# Shaping a minibinder for a bacterial cytoplasmic protein

The target is a cytoplasmic protein from bacteria, or possibly one domain of it.

Target sequence: MNKIAFFAFKEEPMCFIHVLLNALDAAEKGLEVKVVLEGASTKLIPELFSEKSVLYNLFQKCLEKNLIAGVCKACAQKMGTLEVAKEKGLEILEDMYGHAGMANFIKKGYTIITL

The binder, a helical design of 90 residues, starts as: GSAFEEAFSRREFSPEHFQVYLQLRVRMRRALRERAERAGGEMSDEEYDEKERRLEEELEEFVVENVRAGLSPEELRAKAAEWDAFVASQ

A model of the two together, with the target as the first chain:
């Protein structure tokens, strides 16, 4: 199995930066990689598009490499970031009762890693 | 493709150009999902993935060609209807 889906739940930039670093590293080493923003990590969405953020350049690289599968709709709604996510062109995932689900990734052969 | 990746790494895209690309990409994927839903499950996952892959390549070419032709982010955004019509024709 060489497909990994990282589901990021934590709002702390120090935790989230490692999600981005691991996604980029895995992709560079030939794995198929997706990243899903879920839970509290959806609070980070405006910061991810701020050029002054330490996360900005890594996130831009992930976007260019098409590694960002999307963000959880219900979670982003709850955190007040859904409209920014839409405006910035992020996919909005709602396949699991309005949330971003893991099952469709598993069915496509992804190993799920939660961080 | 490779031309898009090169343009990105050479910073030929302003942040605003890239934002337009992301907007067009999400619009394309929404249109494709709606098409798959209307097909009532007759489009296999493999057919969907292949069509998405092909449309992504077309989008990358569309964006690179226009940016290299000198279009500003606003001019590129104005071509969204042209892109949407292409997607609908596929």
């Amino acid at each position: 199995m060489n497909k990994i889906a990282f589901f990021a739940f934590k709002e702390e930039p120090m935790c989230f930066i490692h999600v981005l670093l691991n996604a980029l590293d895995a992709a560079e080493k030939g794995l198929e990689v997706k990243v899903v923003l879920e839970g509290a990590s959806t609070k980070l969405i405006p910061e991810l598009f701020s050029e002054k953020s330490v996360l900005y350049n890594l996130f831009q690289k992930c976007l260019e490499k098409n590694l960002i599968a999307g963000v959880c709709k219900a979670c982003a709604q709850k955190m007040g970031t859904l409209e920014v996510a839409k405006e910035k062109g992020l996919e909005i995932l709602e396949d699991m009762y309005g949330h971003a689900g893991m099952a469709n990734f598993i069915k496509k052969g992804y190993t799920i890693i939660t961080l | 493709g490779s031309a898009f990746e090169e343009a990105f790494s050479r910073r030929e895209f302003s942040p605003e150009h890239f934002q337009v690309y992301l907007q067009l990409r999400v619009r394309m994927r929404r249109a494709l999902r709606e098409r798959a839903e209307r097909a009532g499950g007759e489009m296999s996952d493999e057919e969907y993935d292949e069509k998405e892959r092909r449309l992504e390549e077309e989008l990358e070419e569309f964006v690179v060609e226009n940016v290299r032709a000198g279009l500003s982010p606003e001019e590129l955004r104005a071509k969204a209807a042209e892109w949407d019509a292409f997607v609908a024709s596929q």

The site includes the target's helical residues Phe49, Gln60, Leu63, Glu64, Lys86, Glu87, Lys88 and Lys108, with Asn66, Gly89 and Glu91 in loops. All structures and changes in binding are computed predictions, unconfirmed by measurement. Each mutant is made from and compared with the working design, the best so far. Mutations are always in the binder.

## 1. Leu71Ala

Does it matter if Leu71, a loop residue without lasting target contact, shrinks to alanine? Predicted affinity is essentially unchanged. Alanine makes no contact either, and the starting sequence remains the working design.

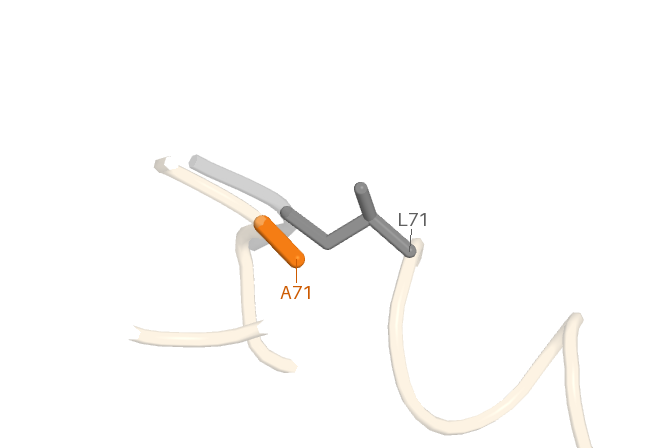
Leu71Ala has no target residue close enough to draw; close-ups show old side chains in gray, new ones in orange and target residues in blue. In every panel, a dashed line is a polar contact in that particular model; the text goes by what most predictions agree on, which may be fewer bonds.

## 2. Leu22Gln and Arg25Gly

On helix 2, Leu22 rests against the target's Leu63 and Gly89, while Arg25 hydrogen-bonds to its Asn66. What do glutamine and glycine do here? Predicted affinity falls sharply, and no reliable binding arrangement emerges. Lost hydrophobic contact, a lost hydrogen bond or glycine's tendency to loosen helices could each contribute.

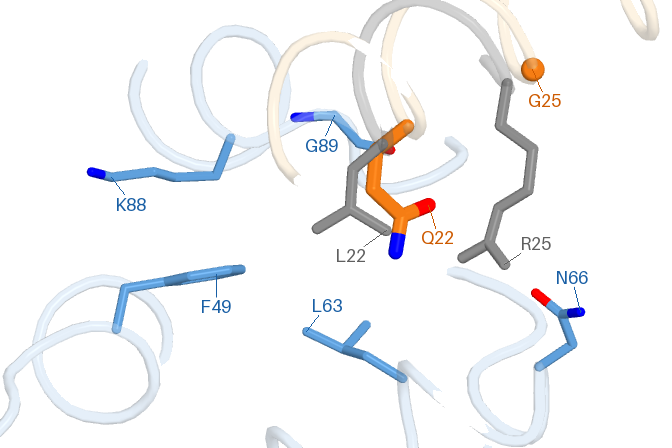
Leu22Gln and Arg25Gly beside the target's Phe49, Leu63, Asn66, Lys88 and Gly89.

## 3. Phe8Arg and Val26Thr

Phe8, on helix 1, lies against the target's Gln60 and Glu64; Val26, on helix 2, meets its Gly89 and Glu91. How do polar replacements fare? The mutant is predicted to bind far more weakly, with its placement uncertain. Both positions may need nonpolar surface, though either mutation could be responsible.

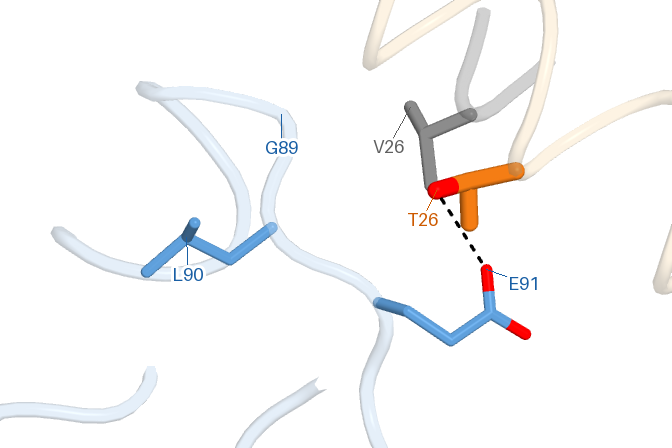
Val26Thr with the target's Gly89, Leu90 and Glu91.

## 4. Glu5Phe and Phe8Tyr

Glu5, also on helix 1, only grazes the target's Glu64. What if it becomes aromatic while Phe8, against Gln60 and Glu64, gains a hydroxyl? The pair is predicted to diminish binding greatly and yields no dependable model of the complex. Crowding around Glu64 is one possible cause.

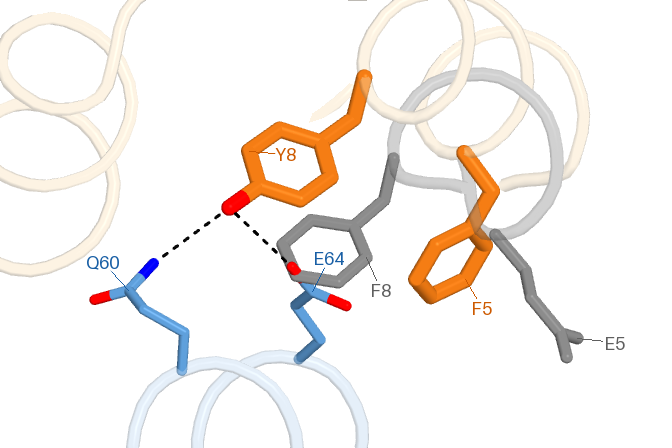
Glu5Phe and Phe8Tyr near the target's Gln60 and Glu64.

## 5. Phe4Asn and Phe18Gln

Phe4, on helix 1, brushes the target's Glu64, and Phe18, on helix 2, covers its Gln60, Leu63 and Glu64. Can amides stand in for these rings? Predicted affinity falls steeply, leaving the binder without a settled position. Phe18's broader contact makes it the likelier culprit, but the two are not separated.

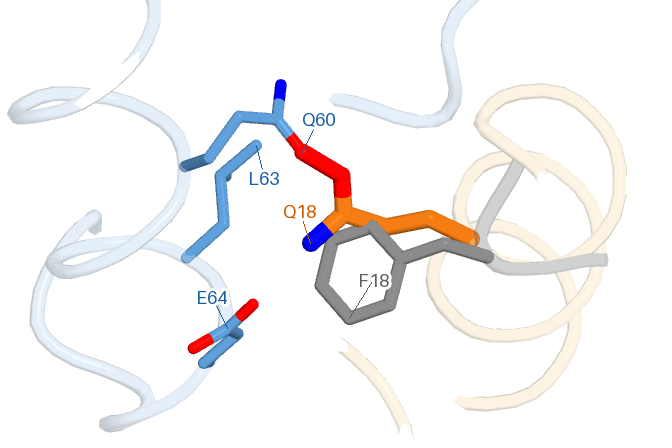
Phe18Gln facing the target's Gln60, Leu63 and Glu64.

## 6. Phe8Tyr and Phe18Met

Phe8 and Phe18 share the target's Gln60 and Glu64, and Phe18 also reaches Leu63. What happens with more conservative substitutes? This mutant is predicted to bind much more weakly, with no trustworthy docking. Methionine is hydrophobic and tyrosine aromatic, so exact shape may matter at one or both positions.

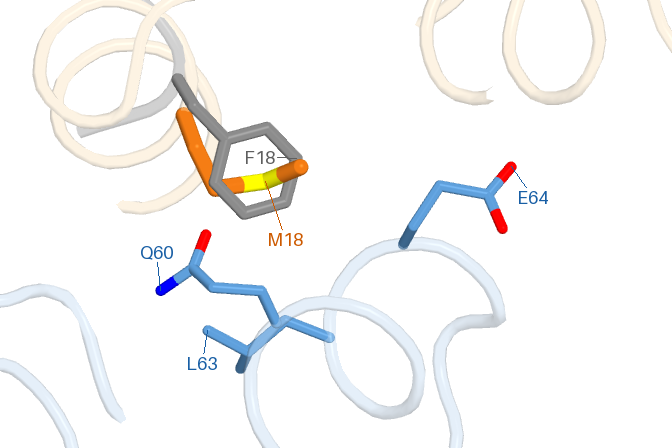
Phe18Met with the target's Gln60, Leu63 and Glu64.

## 7. Gln19Arg

Gln19, on helix 2, sits against the target's Phe49 and Lys88. What does arginine bring? This single mutation is predicted to diminish binding severely, and the binder cannot be placed with confidence. Its positive charge plausibly conflicts with Lys88.

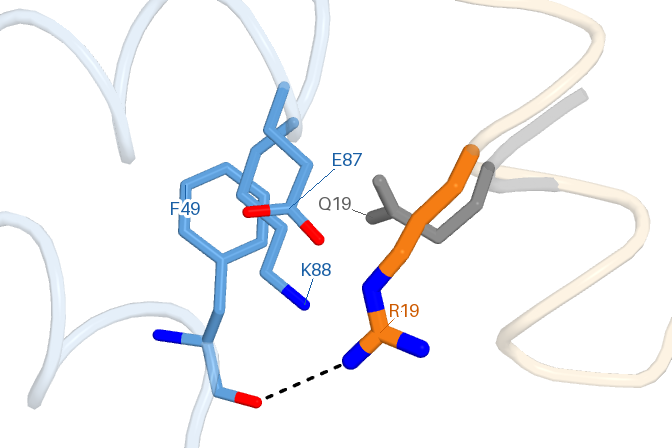
Gln19Arg among the target's Phe49, Glu87 and Lys88.

## 8. Val26Asn and Asp49Tyr

Val26 touches the target's Gly89 and Glu91, while Asp49, on helix 3, forms a salt bridge with its Lys108. How does the complex respond to asparagine and tyrosine? Predicted affinity falls a long way, and the bound geometry is unresolved. Tyrosine cannot keep the charge pair, and asparagine, like threonine earlier, adds polarity at position 26; either could be costly.

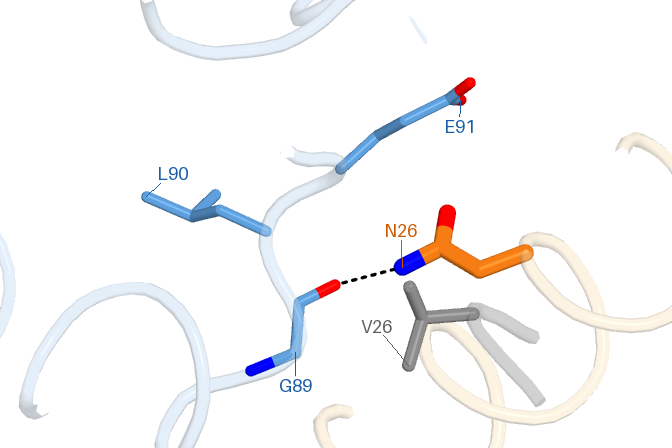
Val26Asn beside the target's Gly89, Leu90 and Glu91.

## 9. Phe8Leu and Arg29His

Arg29, on helix 2, hydrogen-bonds to the target's Asn66 and lies along its Glu91 in a salt bridge. What if it becomes histidine while leucine replaces Phe8 against Gln60 and Glu64? The mutant is predicted to bind far more weakly and finds no convincing fit. Every mutant lacking Phe8 has fared similarly, which suggests that ring matters, although each carries another mutation.

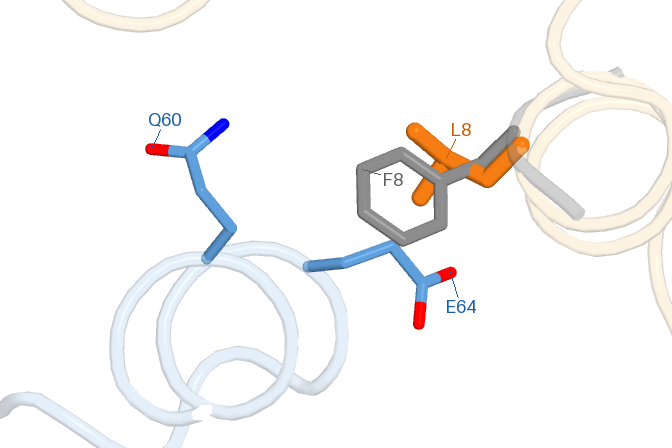
Phe8Leu, laid onto the earlier design's pose, with the target's Gln60 and Glu64.

## 10. Ser9Glu and Met28Ala

Neither Ser9 on helix 1 nor Met28 on helix 2 keeps contact with the target. Does changing them make a difference? Predicted affinity rises, and this mutant becomes the working design. The new residues make no lasting contact either, so direct interactions do not explain the gain. Glutamate and alanine both suit helices and might steady the fold.

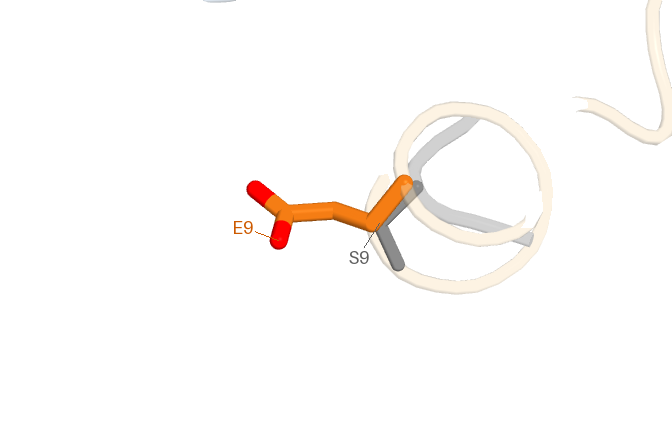
Ser9Glu, with no target residue near enough to draw.

## 11. Tyr21Phe and Arg29Asn

Tyr21, on helix 2, has no regular target partner, and Arg29 now just hydrogen-bonds to the target's Asn66. What follows from trimming both? The mutant is predicted to bind more tightly, and both mutations are carried forward.

Asn29 nestles against the target's Glu91 and hydrogen-bonds to it, while Phe21 stays out of contact. Elsewhere, the binder's Phe4, Glu5 and Leu22 gain contacts with the target's Glu64, Lys65 (a salt bridge) and Gly89, respectively, and Val26 leaves Glu91. The binder may be seated better, though neither mutation alone can be credited.

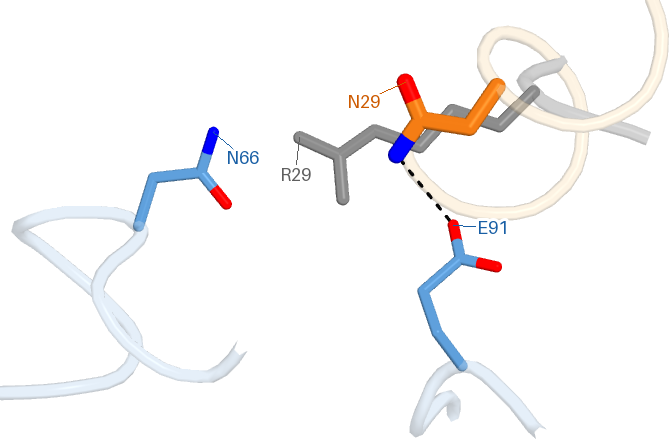
Arg29Asn with the target's Asn66 and Glu91.

## 12. Asn29Glu

Can glutamate take over Asn29's hydrogen bond and close contact with the target's Glu91? Predicted affinity falls drastically, with no credible bound arrangement. Arginine and asparagine can both donate hydrogen bonds here; charged glutamate cannot, and probably repels Glu91.

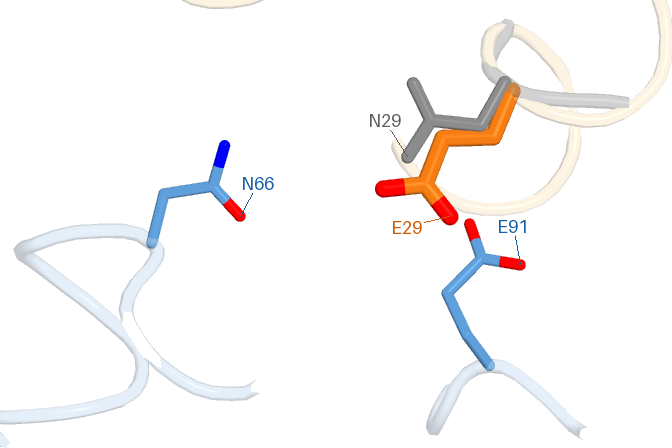
Asn29Glu, laid onto the earlier design's pose, near the target's Asn66 and Glu91.

## 13. Leu22Lys and Val26Arg

Leu22 contacts the target's Leu63 and Gly89, and Val26 also leans on Gly89. How do long, positive side chains do here? They are predicted to diminish binding heavily, and the binder's position becomes uncertain. As with the earlier polar substitutions, the likely lesson is that this patch prefers compact hydrophobic partners.

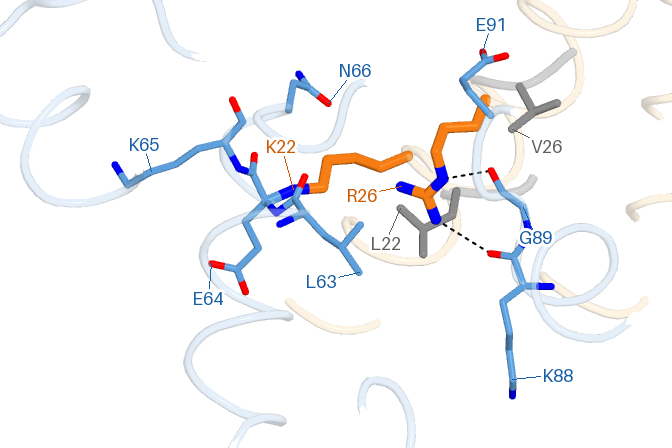
Leu22Lys and Val26Arg amid the target's Leu63, Glu64, Lys65, Asn66, Lys88, Gly89 and Glu91.

## 14. Gln19Tyr and Glu60Arg

Gln19 now rests on the target's Lys88, while Glu60, on helix 3, sits near the like charge of its Glu64. What do a ring and a charge reversal produce? Predicted affinity holds about level, and the working design stays as it is.

Tyr19 lies against the target's Phe49 and Lys88, Arg60 forms a salt bridge and a backbone hydrogen bond with Glu64, and Val26 regains Glu91. However, the binder's Glu5, Asp49 and Glu56 lose the target's Lys65, Lys108 and Asn66, respectively, so gains and losses may cancel. Tyrosine's fit suggests that arginine's problem at position 19 is charge more than bulk.

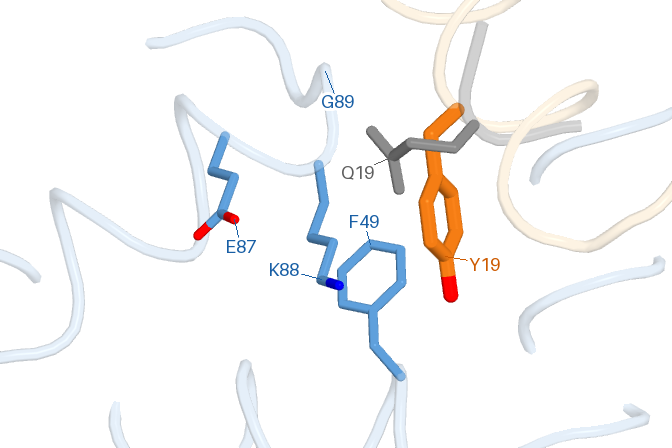
Gln19Tyr with the target's Phe49, Glu87, Lys88 and Gly89.

## 15. Glu5His

Glu5 forms a salt bridge with the target's Lys65. What is the effect of histidine in its place? The mutation is predicted to boost binding and joins the working design. His5 presses against the target's Glu64 and hydrogen-bonds to it, and the binder's Glu60 no longer sits close to that acid. A polar ring and less repulsion apparently outweigh the lost bridge.

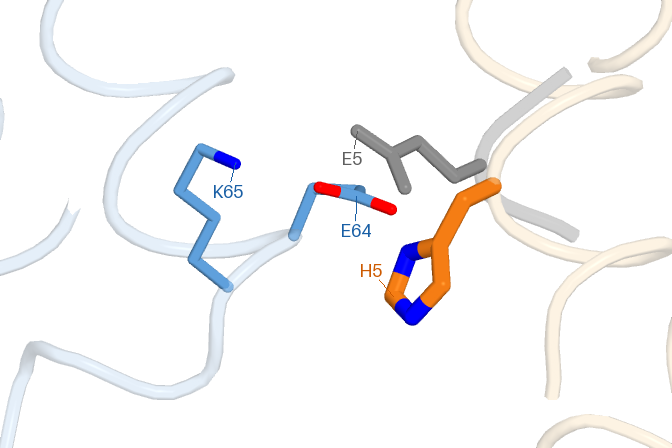
Glu5His beside the target's Glu64 and Lys65.

## 16. Arg33Glu and Glu56Asp

Arg33, on helix 2, forms a salt bridge with the target's Glu91, and Glu56, on helix 3, lies against its Asn66. What if the first reverses charge and the second shortens? The mutant is predicted to bind more weakly and is set aside.

Glu33 has no lasting partner, and Asp56 scarcely reaches Asn66. The binder's Gln23 also loses its hydrogen bond to the target's Lys86 backbone, and Asp49 comes near the target's negative Glu32. These changes probably share the blame.

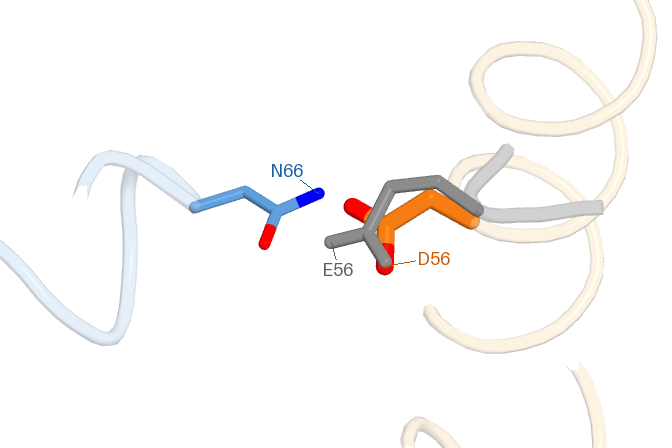
Glu56Asp with the target's Asn66.

## What this target wants

The best design is mutant 15, which combines Glu5His, Ser9Glu, Tyr21Phe, Met28Ala and Arg29Asn. It has a confidently modelled interface and is predicted to bind far more tightly than the starting design.

Final sequence: GSAFHEAFERREFSPEHFQVFLQLRVRANRALRERAERAGGEMSDEEYDEKERRLEEELEEFVVENVRAGLSPEELRAKAAEWDAFVASQ

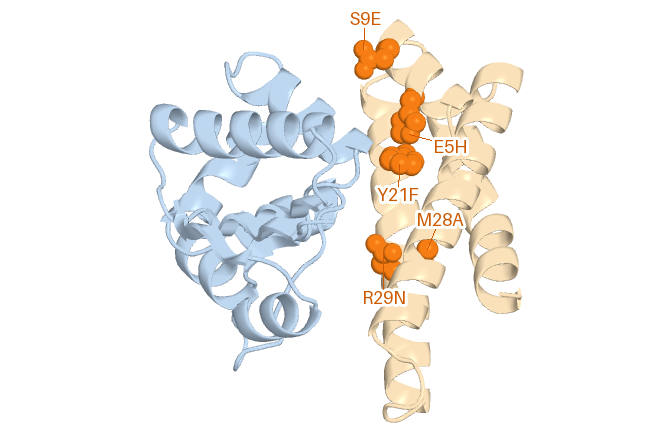
The final complex, with the target in pale blue, the binder in pale orange and side chains that differ from the start as orange spheres.

The predictions favor a nonpolar center on the binder: Phe8 and Phe18 over the target's Gln60 and Glu64, Leu22 against Leu63 and Gly89, and Val26 on Gly89. These positions were changed only in paired mutations, so their individual importance is inferred.

Around that center, the predictions favor hydrogen-bond donors facing the target's acids, with His5 at Glu64 and Asn29 at Glu91, and an uncharged residue at position 19 beside Phe49 and Lys88. The binder's Gln23 and Arg25 add hydrogen bonds to the target backbone, and Arg25 and Glu56 meet Asn66. Salt bridges join the binder's Arg33 and Asp49 to the target's Glu91 and Lys108.

The predictions argue against making the center polar or replacing its phenylalanines, and most directly against arginine at position 19, near the target's Lys88, and glutamate at position 29, near its Glu91.